# Editing a nanobody against an RcnB family protein

The target, an RcnB family protein from Alphaproteobacteria: MGFYFAPGHGYYSVPRSYWNQRWYVGDYLPSIFWRYQLNDWRTYGLGYPPEGTRWVLVDNHIYLIDEYDGYIIDVIYDAWRW

The starting nanobody, numbered sequentially: QVKLQESGGGLVQPGESLTLSCAVSVRDGRIIDMGWYRQAPGKQREMVASIGLDGGTIYLDSVKGRFTVSRDNTKNTVKLQMNSLKPEDTAIYYCNALIGRDRRLTDYWGQGTQVTVSS

Predicted complex (target, then binder):
């Protein structure tokens, strides 16, 4: 199902081309996901994001991205609903 | 300095259409995403639609198929075409833009425009 939860934004649906898709370290995250910043990253045992980066929740995966271009620096797959 | 100016709200009958428009003015930044949120009295604000730099769109499930978001990158405007309006669509609609400046992303918000669908 292409329906994701974003803290502070609610549930949203994405184009079918992104359904069940995951991205890898070294890829660029599509810009439509950059706003869904995970602010409660301590809850997941994550470190403070370096300046100019953010944690982003997409589906049940957490991506550390460069805020300038969406470059994926790190990723935690299956972080939600373990 | 960032300015967002909404227009196009109003009072309509059920089943009618409205087009909301928002012009985004920014001097030193990149507009990444543009979109629309709404808030009805006594309810939490919810995302209605957004459109990314490459044209990817996201919609609230209850408006999908009735509402269409579009953007014009030449004029830095975002529009929301609202068809088949229902009384439950009554809310203040806010323009939103995610803007990158100094390698940081920040959300900016308009003042809101009232949409009222009579019952």
């Amino acid at each position: 199902m292409g329906f994701y939860f974003a803290p502070g934004h609610g549930y949203y649906s994405v184009p079918r081309s992104y359904w069940n898709q995951r991205w890898y370290v070294g890829d660029y995250l599509p810009s439509i996901f950059w706003r869904y910043q995970l602010n409660d990253w301590r809850t997941y045992g994550l470190g403070y994001p370096p300046e100019g980066t953010r944690w982003v929740l997409v589906d049940n995966h957490i991506y550390l991205i460069d805020e300038y271009d969406g470059y994926i620096i790190d990723v935690i797959y299956d972080a939600w609903r373990w | 300095q960032v300015k967002l100016q909404e227009s196009g709200g109003g009072l309509v009958q059920p089943g009618e259409s409205l087009t909301l428009s928002c012009a985004v003015s920014v001097r030193d930044g990149r507009i990444i995403d543009m979109g629309w949120y709404r808030q009805a009295p006594g309810k939490q604000r919810e995302m209605v639609a957004s459109i990314g730099l490459d044209g990817g769109t996201i919609y609230l499930d209850s408006v999908k198929g009735r509402f269409t978001v579009s953007r014009d990158n030449t004029k830095n405007t975002v529009k929301l075409q609202m068809n088949s309006l229902k009384p439950e669509d009554t809310a203040i609609y806010y323009c939103n833009a995610l803007i990158g400046r100094d390698r940081r992303l920040t959300d900016y918000w308009g003042q809101g425009t009232q949409v009222t669908v009579s019952s």

Every structure and outcome here was predicted by computer, and none was tested experimentally.

## CDR1 and CDR3 at the target's Trp34 and Arg35

We began with Ile32→Leu and Asp33→Gly in the binder's CDR1, where Ile32 lay against the target's Trp34 and Asp33 formed a salt bridge with its Arg35. The variant scored far below the template, our running best design, and could not be placed reliably. Losing the charge pair or reshaping the tryptophan's neighbour could have been responsible.

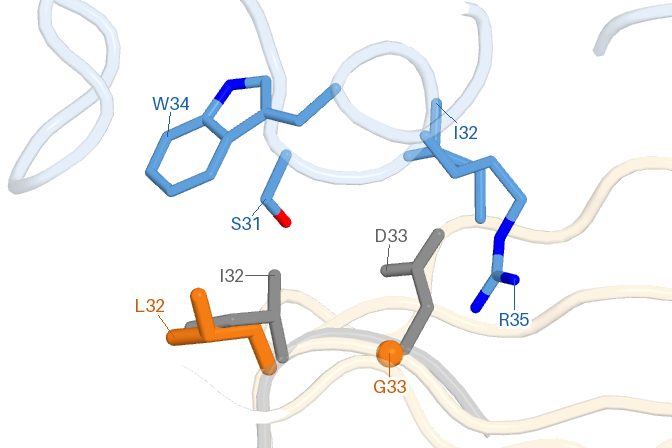
Ile32→Leu and Asp33→Gly near the target's Trp34 and Arg35, with old side chains gray, new ones orange and target residues blue. These views use one predicted model apiece and draw its polar contacts as dashes; the discussion ignores those that don't recur across predictions.

Next came Arg104→Tyr and Leu105→Lys in CDR3. Arg104 only grazed the target's Glu67, while Leu105 nestled against its Trp34, Arg54 and Glu67, hydrogen-bonding through the backbone to Arg54 and Glu67. This pair also scored far below the template, with no settled pose. Lysine may have brought an unwelcome charge beside the target's Arg54.

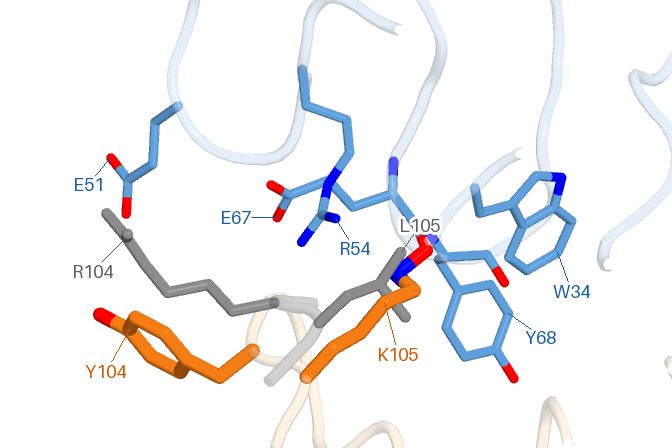
Arg104→Tyr and Leu105→Lys by the target's Trp34, Arg54 and Glu67.

Round three combined Arg30→Gly, Asn96→Trp and Arg104→Ser. Arg30 had hydrogen-bonded to the backbone of the target's Tyr68, and Asn96 to its Arg35. The design scored far below the template, its position uncertain. Tryptophan's bulk was one plausible cause.

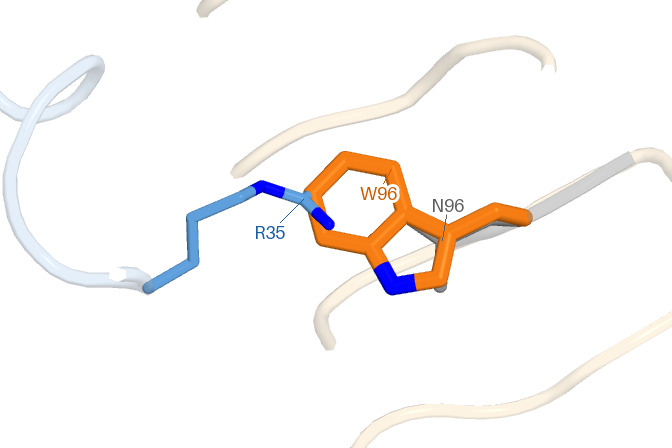
Asn96→Trp, overlaid on the earlier pose, near the target's Arg35.

We then tried Ile32→Val, beside the target's Trp34, with Asp54→Asn, where the aspartate skimmed its Tyr18, Ser31 and Ile32. The result scored below the template and lacked a dependable pose. Valine, a carbon smaller, perhaps covered the tryptophan less well.

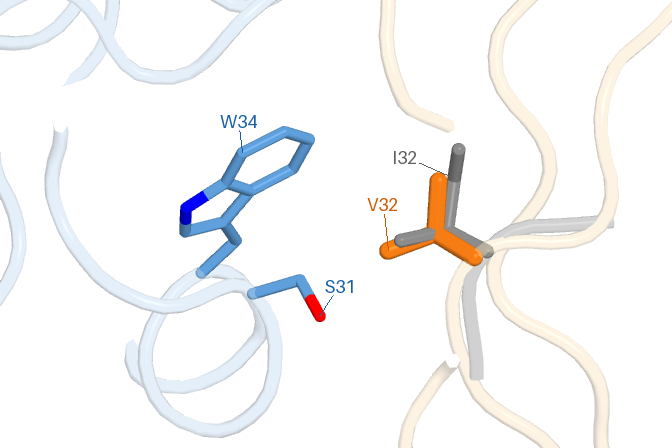
Ile32→Val beside the target's Ser31 and Trp34.

## CDR2 and the target's Tyr12 and Ile32

Round five brought Ile58→Leu, at a residue resting on the target's Tyr12, Ile32 and Tyr36, and Leu105→Ile, beside its Trp34. It scored level with the template, which stayed. Leu58 also reached the target's Val14, while Ile105 kept the packing without the backbone hydrogen bonds. Both sites seemed to accept a similar hydrophobic side chain.

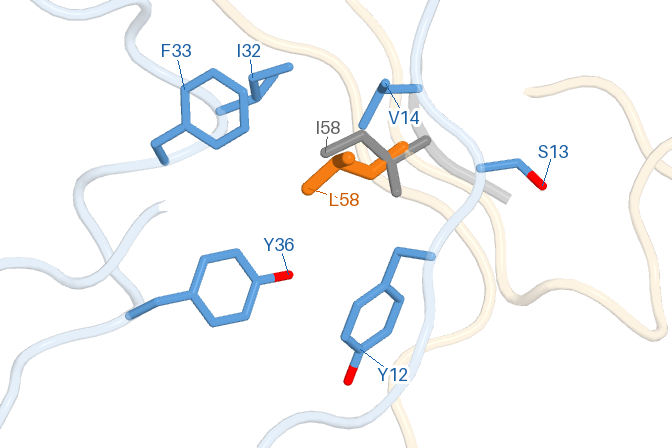
Ile58→Leu among the target's Tyr12, Val14, Ile32 and Tyr36.

In Leu53→His and Arg103→Tyr, the leucine had brushed the target's Ser31 and the arginine had paired with its Asp66. Again the variant scored about even, and we kept the template. His53 remained peripheral, and Tyr103 leaned on the target's Tyr68, so aromatic packing may have offset the lost salt bridge.

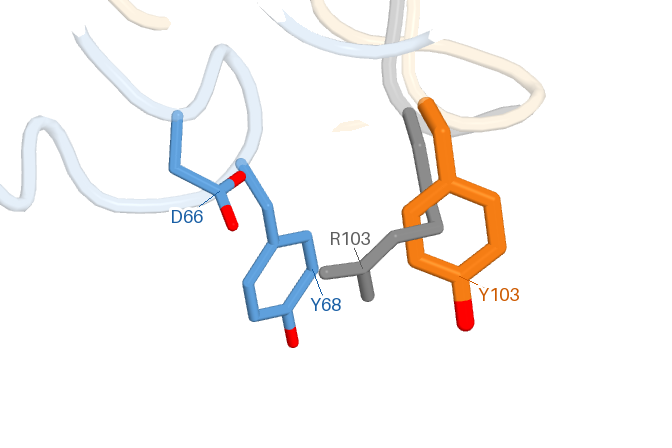
Arg103→Tyr near the target's Asp66 and Tyr68.

Round seven paired Gly52→Ala, where glycine scarcely met the target's Ser31 and Ile32, with Ile58→Val, over its Tyr12, Ile32 and Tyr36. This scored above the template and replaced it. Ala52 pressed on the target's Ile32, and Val58 gave up only Tyr36. The binder's Met47 and Tyr59 gained backbone-to-backbone hydrogen bonds with the target's His9 and Ser13, suggesting a closer fit along those strands.

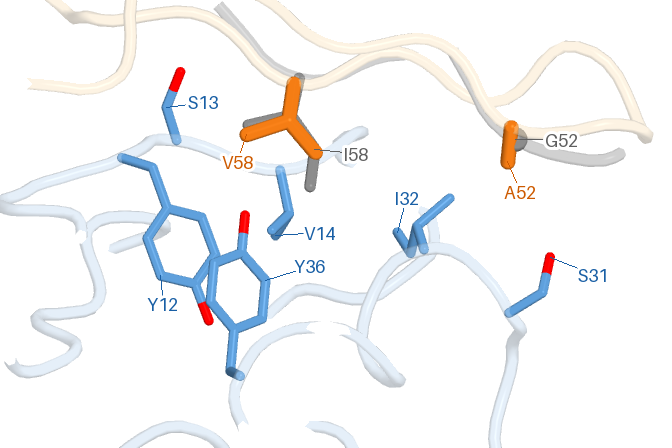
Gly52→Ala and Ile58→Val by the target's Tyr12, Ile32 and Tyr36.

On that template we made Ile32→Tyr, Ser50→Tyr and Arg104→Thr. The binder's Ile32 still met the target's Trp34, Ser50 grazed its Arg35, and Arg104 now formed a salt bridge with its Glu51. The trio scored far below the template, without a clear pose. The rings may have crowded the interface, and threonine could not preserve the charge pair.

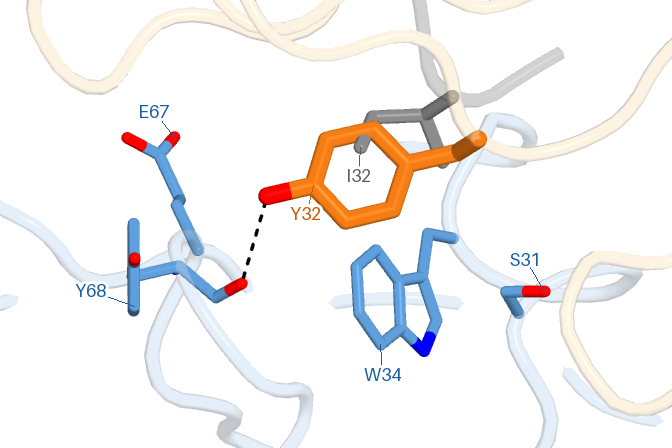
Ile32→Tyr near the target's Trp34, Glu67 and Tyr68.

Round nine tried Ile32→Leu, again at the target's Trp34, with Val58→His and Arg103→Lys. Val58 had touched the target's Tyr12 and Ile32, and Arg103 now lay on its Tyr68. The variant scored far below the template and had no reliable placement. Polar histidine possibly suited that hydrophobic patch poorly, although Leu32 had also featured in round one's drop.

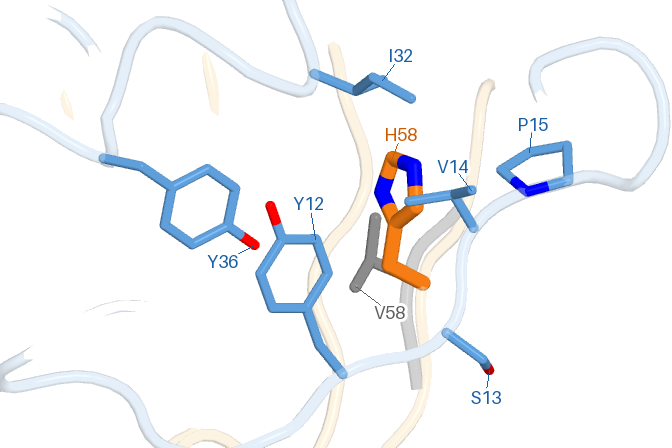
Val58→His, overlaid on the earlier pose, by the target's Tyr12, Val14 and Ile32.

## Around the target's Arg35 and the CDR3 contacts

Then came Asp33→Ser, Gly56→Ala and Thr106→Tyr. Asp33 had paired with the target's Arg35, Gly56 hardly reached its Ile32, and Thr106 made no lasting contact. Together they scored above the template and were carried forward. Ser33 hydrogen-bonded to the arginine, so a charge here was dispensable. Ala56 settled on the target's Ile32, while Tyr106 still had no steady partner. The binder's Val58 and Lys64 also gained contact with the target's Val14 and Ser13. Added packing may have explained the rise.

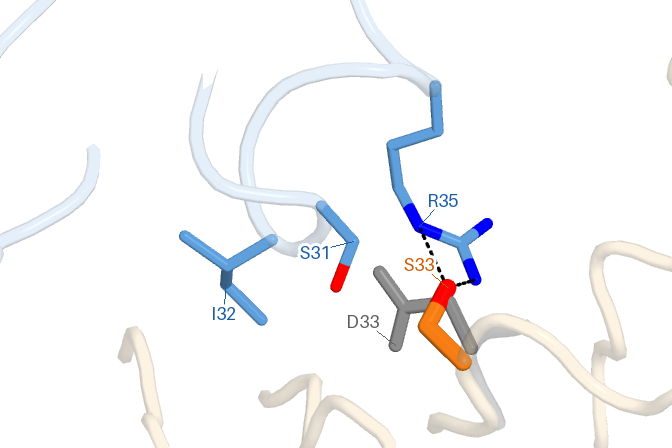
Asp33→Ser near the target's Ser31, Ile32 and Arg35.

Round eleven applied Asn96→Ser and Leu98→Asp. Asn96 had hydrogen-bonded to the target's Arg35, and Leu98 had covered its Trp34 and Arg35. The design scored far below the template, with no trustworthy pose. Even with an arginine nearby, aspartate probably could not replace leucine's nonpolar surface.

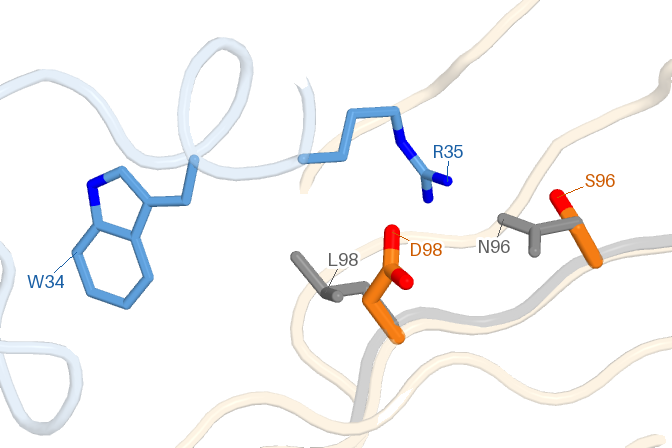
Asn96→Ser and Leu98→Asp, overlaid on the earlier pose, by the target's Trp34 and Arg35.

Next, Ala56→Gly removed the methyl resting on the target's Ile32, and Leu105→Ile revisited its Trp34, Arg54 and Glu67. These scored below the template. Ile105 kept its packing, but Gly56 barely reached the target, the new Val58 and Lys64 contacts vanished, and the binder's Asp107 lost its salt bridge to the target's Arg35. Since round five had tolerated Ile105, the missing methyl seemed the likelier cause.

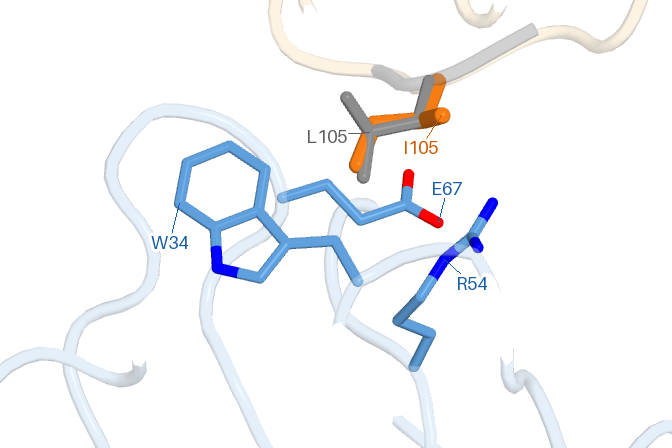
Leu105→Ile against the target's Trp34, Arg54 and Glu67.

Ser33→Ala then removed the hydroxyl bonded to the target's Arg35, while Leu105→His changed the residue against its Trp34, Arg54 and Glu67. The pair scored far below the template, leaving the pose unresolved. Either the lost hydrogen bond or a polar ring in leucine's place could have mattered.

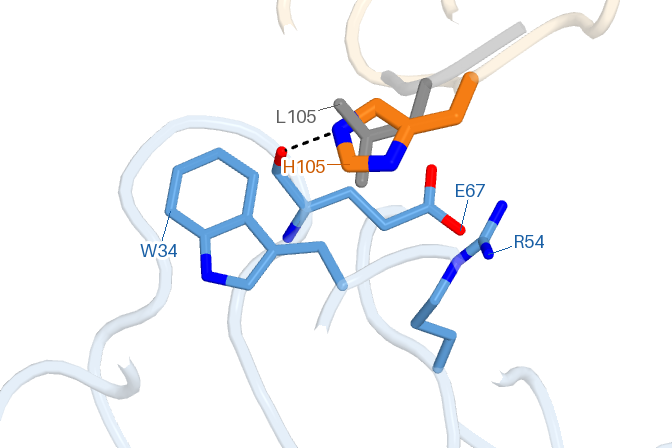
Leu105→His by the target's Trp34, Arg54 and Glu67.

Round fourteen joined Thr57→Leu, at the fringe of the target's Ser13 and Pro15, to Asn96→Asp, at a hydrogen-bond partner of its Arg35. It scored much the same as the template and was not adopted. Asp96 formed a salt bridge with the arginine, Leu57 stayed marginal, and the newer Val58 and Lys64 contacts disappeared. Gains and losses may have cancelled.

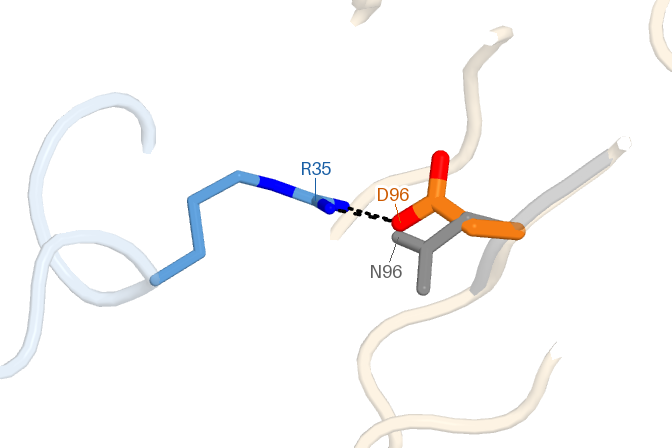
Asn96→Asp beside the target's Arg35.

We followed with Arg103→Leu, where arginine lay on the target's Tyr68, and Leu105→Lys, by its Trp34, Arg54 and Glu67. This scored far below the template and yielded no firm pose. Lys105 had now accompanied a steep drop with different partners, strengthening the suspicion against it.

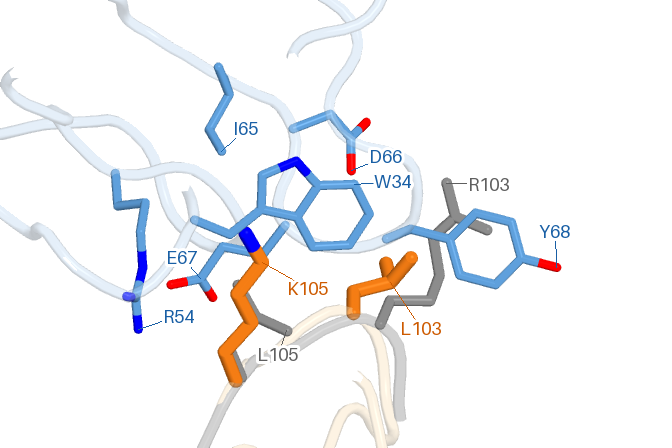
Arg103→Leu and Leu105→Lys, overlaid on the earlier pose, near the target's Trp34, Arg54, Glu67 and Tyr68.

Round sixteen coupled Arg103→Tyr, beside the target's Tyr68, with Asp107→Leu, at a residue salt-bridged to its Arg35. The variant scored far below the template, and its placement was uncertain. An earlier template had tolerated Tyr103, pointing to the lost aspartate as the probable cause.

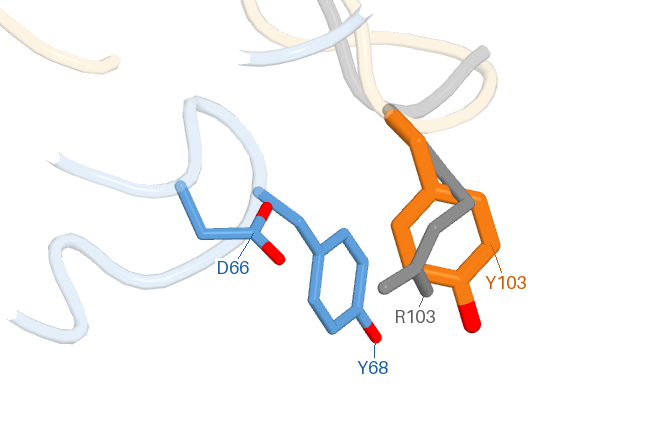
Arg103→Tyr, overlaid on the earlier pose, near the target's Asp66 and Tyr68.

## Contacts near the target's Pro15 and Ser31

Ala56→Leu enlarged the side chain on the target's Ile32, and Leu98→Glu replaced the one covering its Trp34 and Arg35. They scored far below the template, with no convincing pose. An acid at position 98 echoed round eleven, though Leu56 may also have been too large.

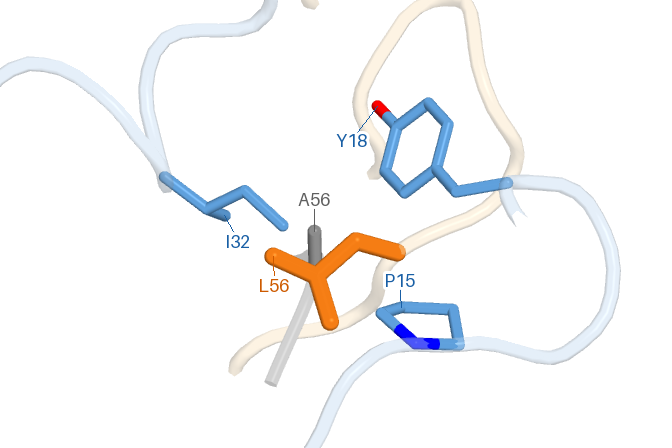
Ala56→Leu among the target's Pro15, Tyr18 and Ile32.

In Leu53→Glu and Thr57→Ala, the leucine had no steady contact and the threonine only brushed the target's Ser13 and Pro15. The pair scored above the template and took its place. Glu53 skimmed the target's Ser31, Ala57 skimmed its Pro15, and the binder's Arg30 lost its hydrogen bond to the target's Tyr68. These contacts did not explain the gain.

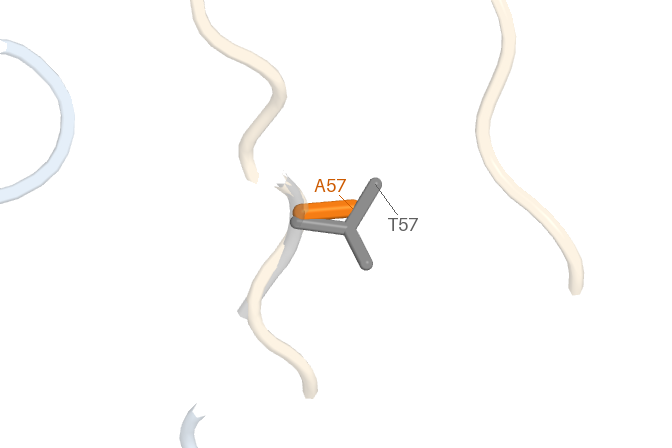
Thr57→Ala, with no target residue close enough to draw.

## What the predictions favor

That last template was the best overall and scored far above the start, with a confidently modelled interface. It carried Asp33→Ser, Gly52→Ala, Leu53→Glu, Gly56→Ala, Thr57→Ala, Ile58→Val and Thr106→Tyr.

Its sequence: QVKLQESGGGLVQPGESLTLSCAVSVRDGRIISMGWYRQAPGKQREMVASIAEDGAAVYLDSVKGRFTVSRDNTKNTVKLQMNSLKPEDTAIYYCNALIGRDRRLYDYWGQGTQVTVSS

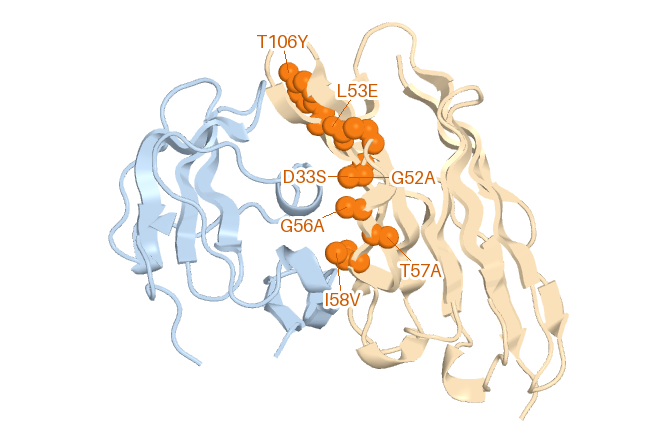
The final complex, with the target pale blue, the binder pale orange and side chains changed from the start as orange spheres.

Because edits always came in groups, the lessons for single positions remain inferences. The predictions favor aliphatic side chains around the target's Trp34: Ile32, Leu98 and Leu105 in the binder, with isoleucine a plausible alternative at 105. The target's Arg35 wants polar partners, supplied by the binder's Ser33, Asn96 and Asp107.

Near the target's Tyr12 and Ile32, they favor compact nonpolar residues in CDR2: Ala52, Ala56 and Val58. Alongside, the binder's Met47 and Tyr59 pair backbones with the target's His9 and Ser13, its Tyr37 hydrogen-bonds to the target's His9 and Arg35, and its Arg104 meets the target's Glu51.

In the binder, the predictions argue against acids at 98, lysine or histidine at 105, histidine at 58, tryptophan at 96, and replacing Ile32, Arg104 or Asp107.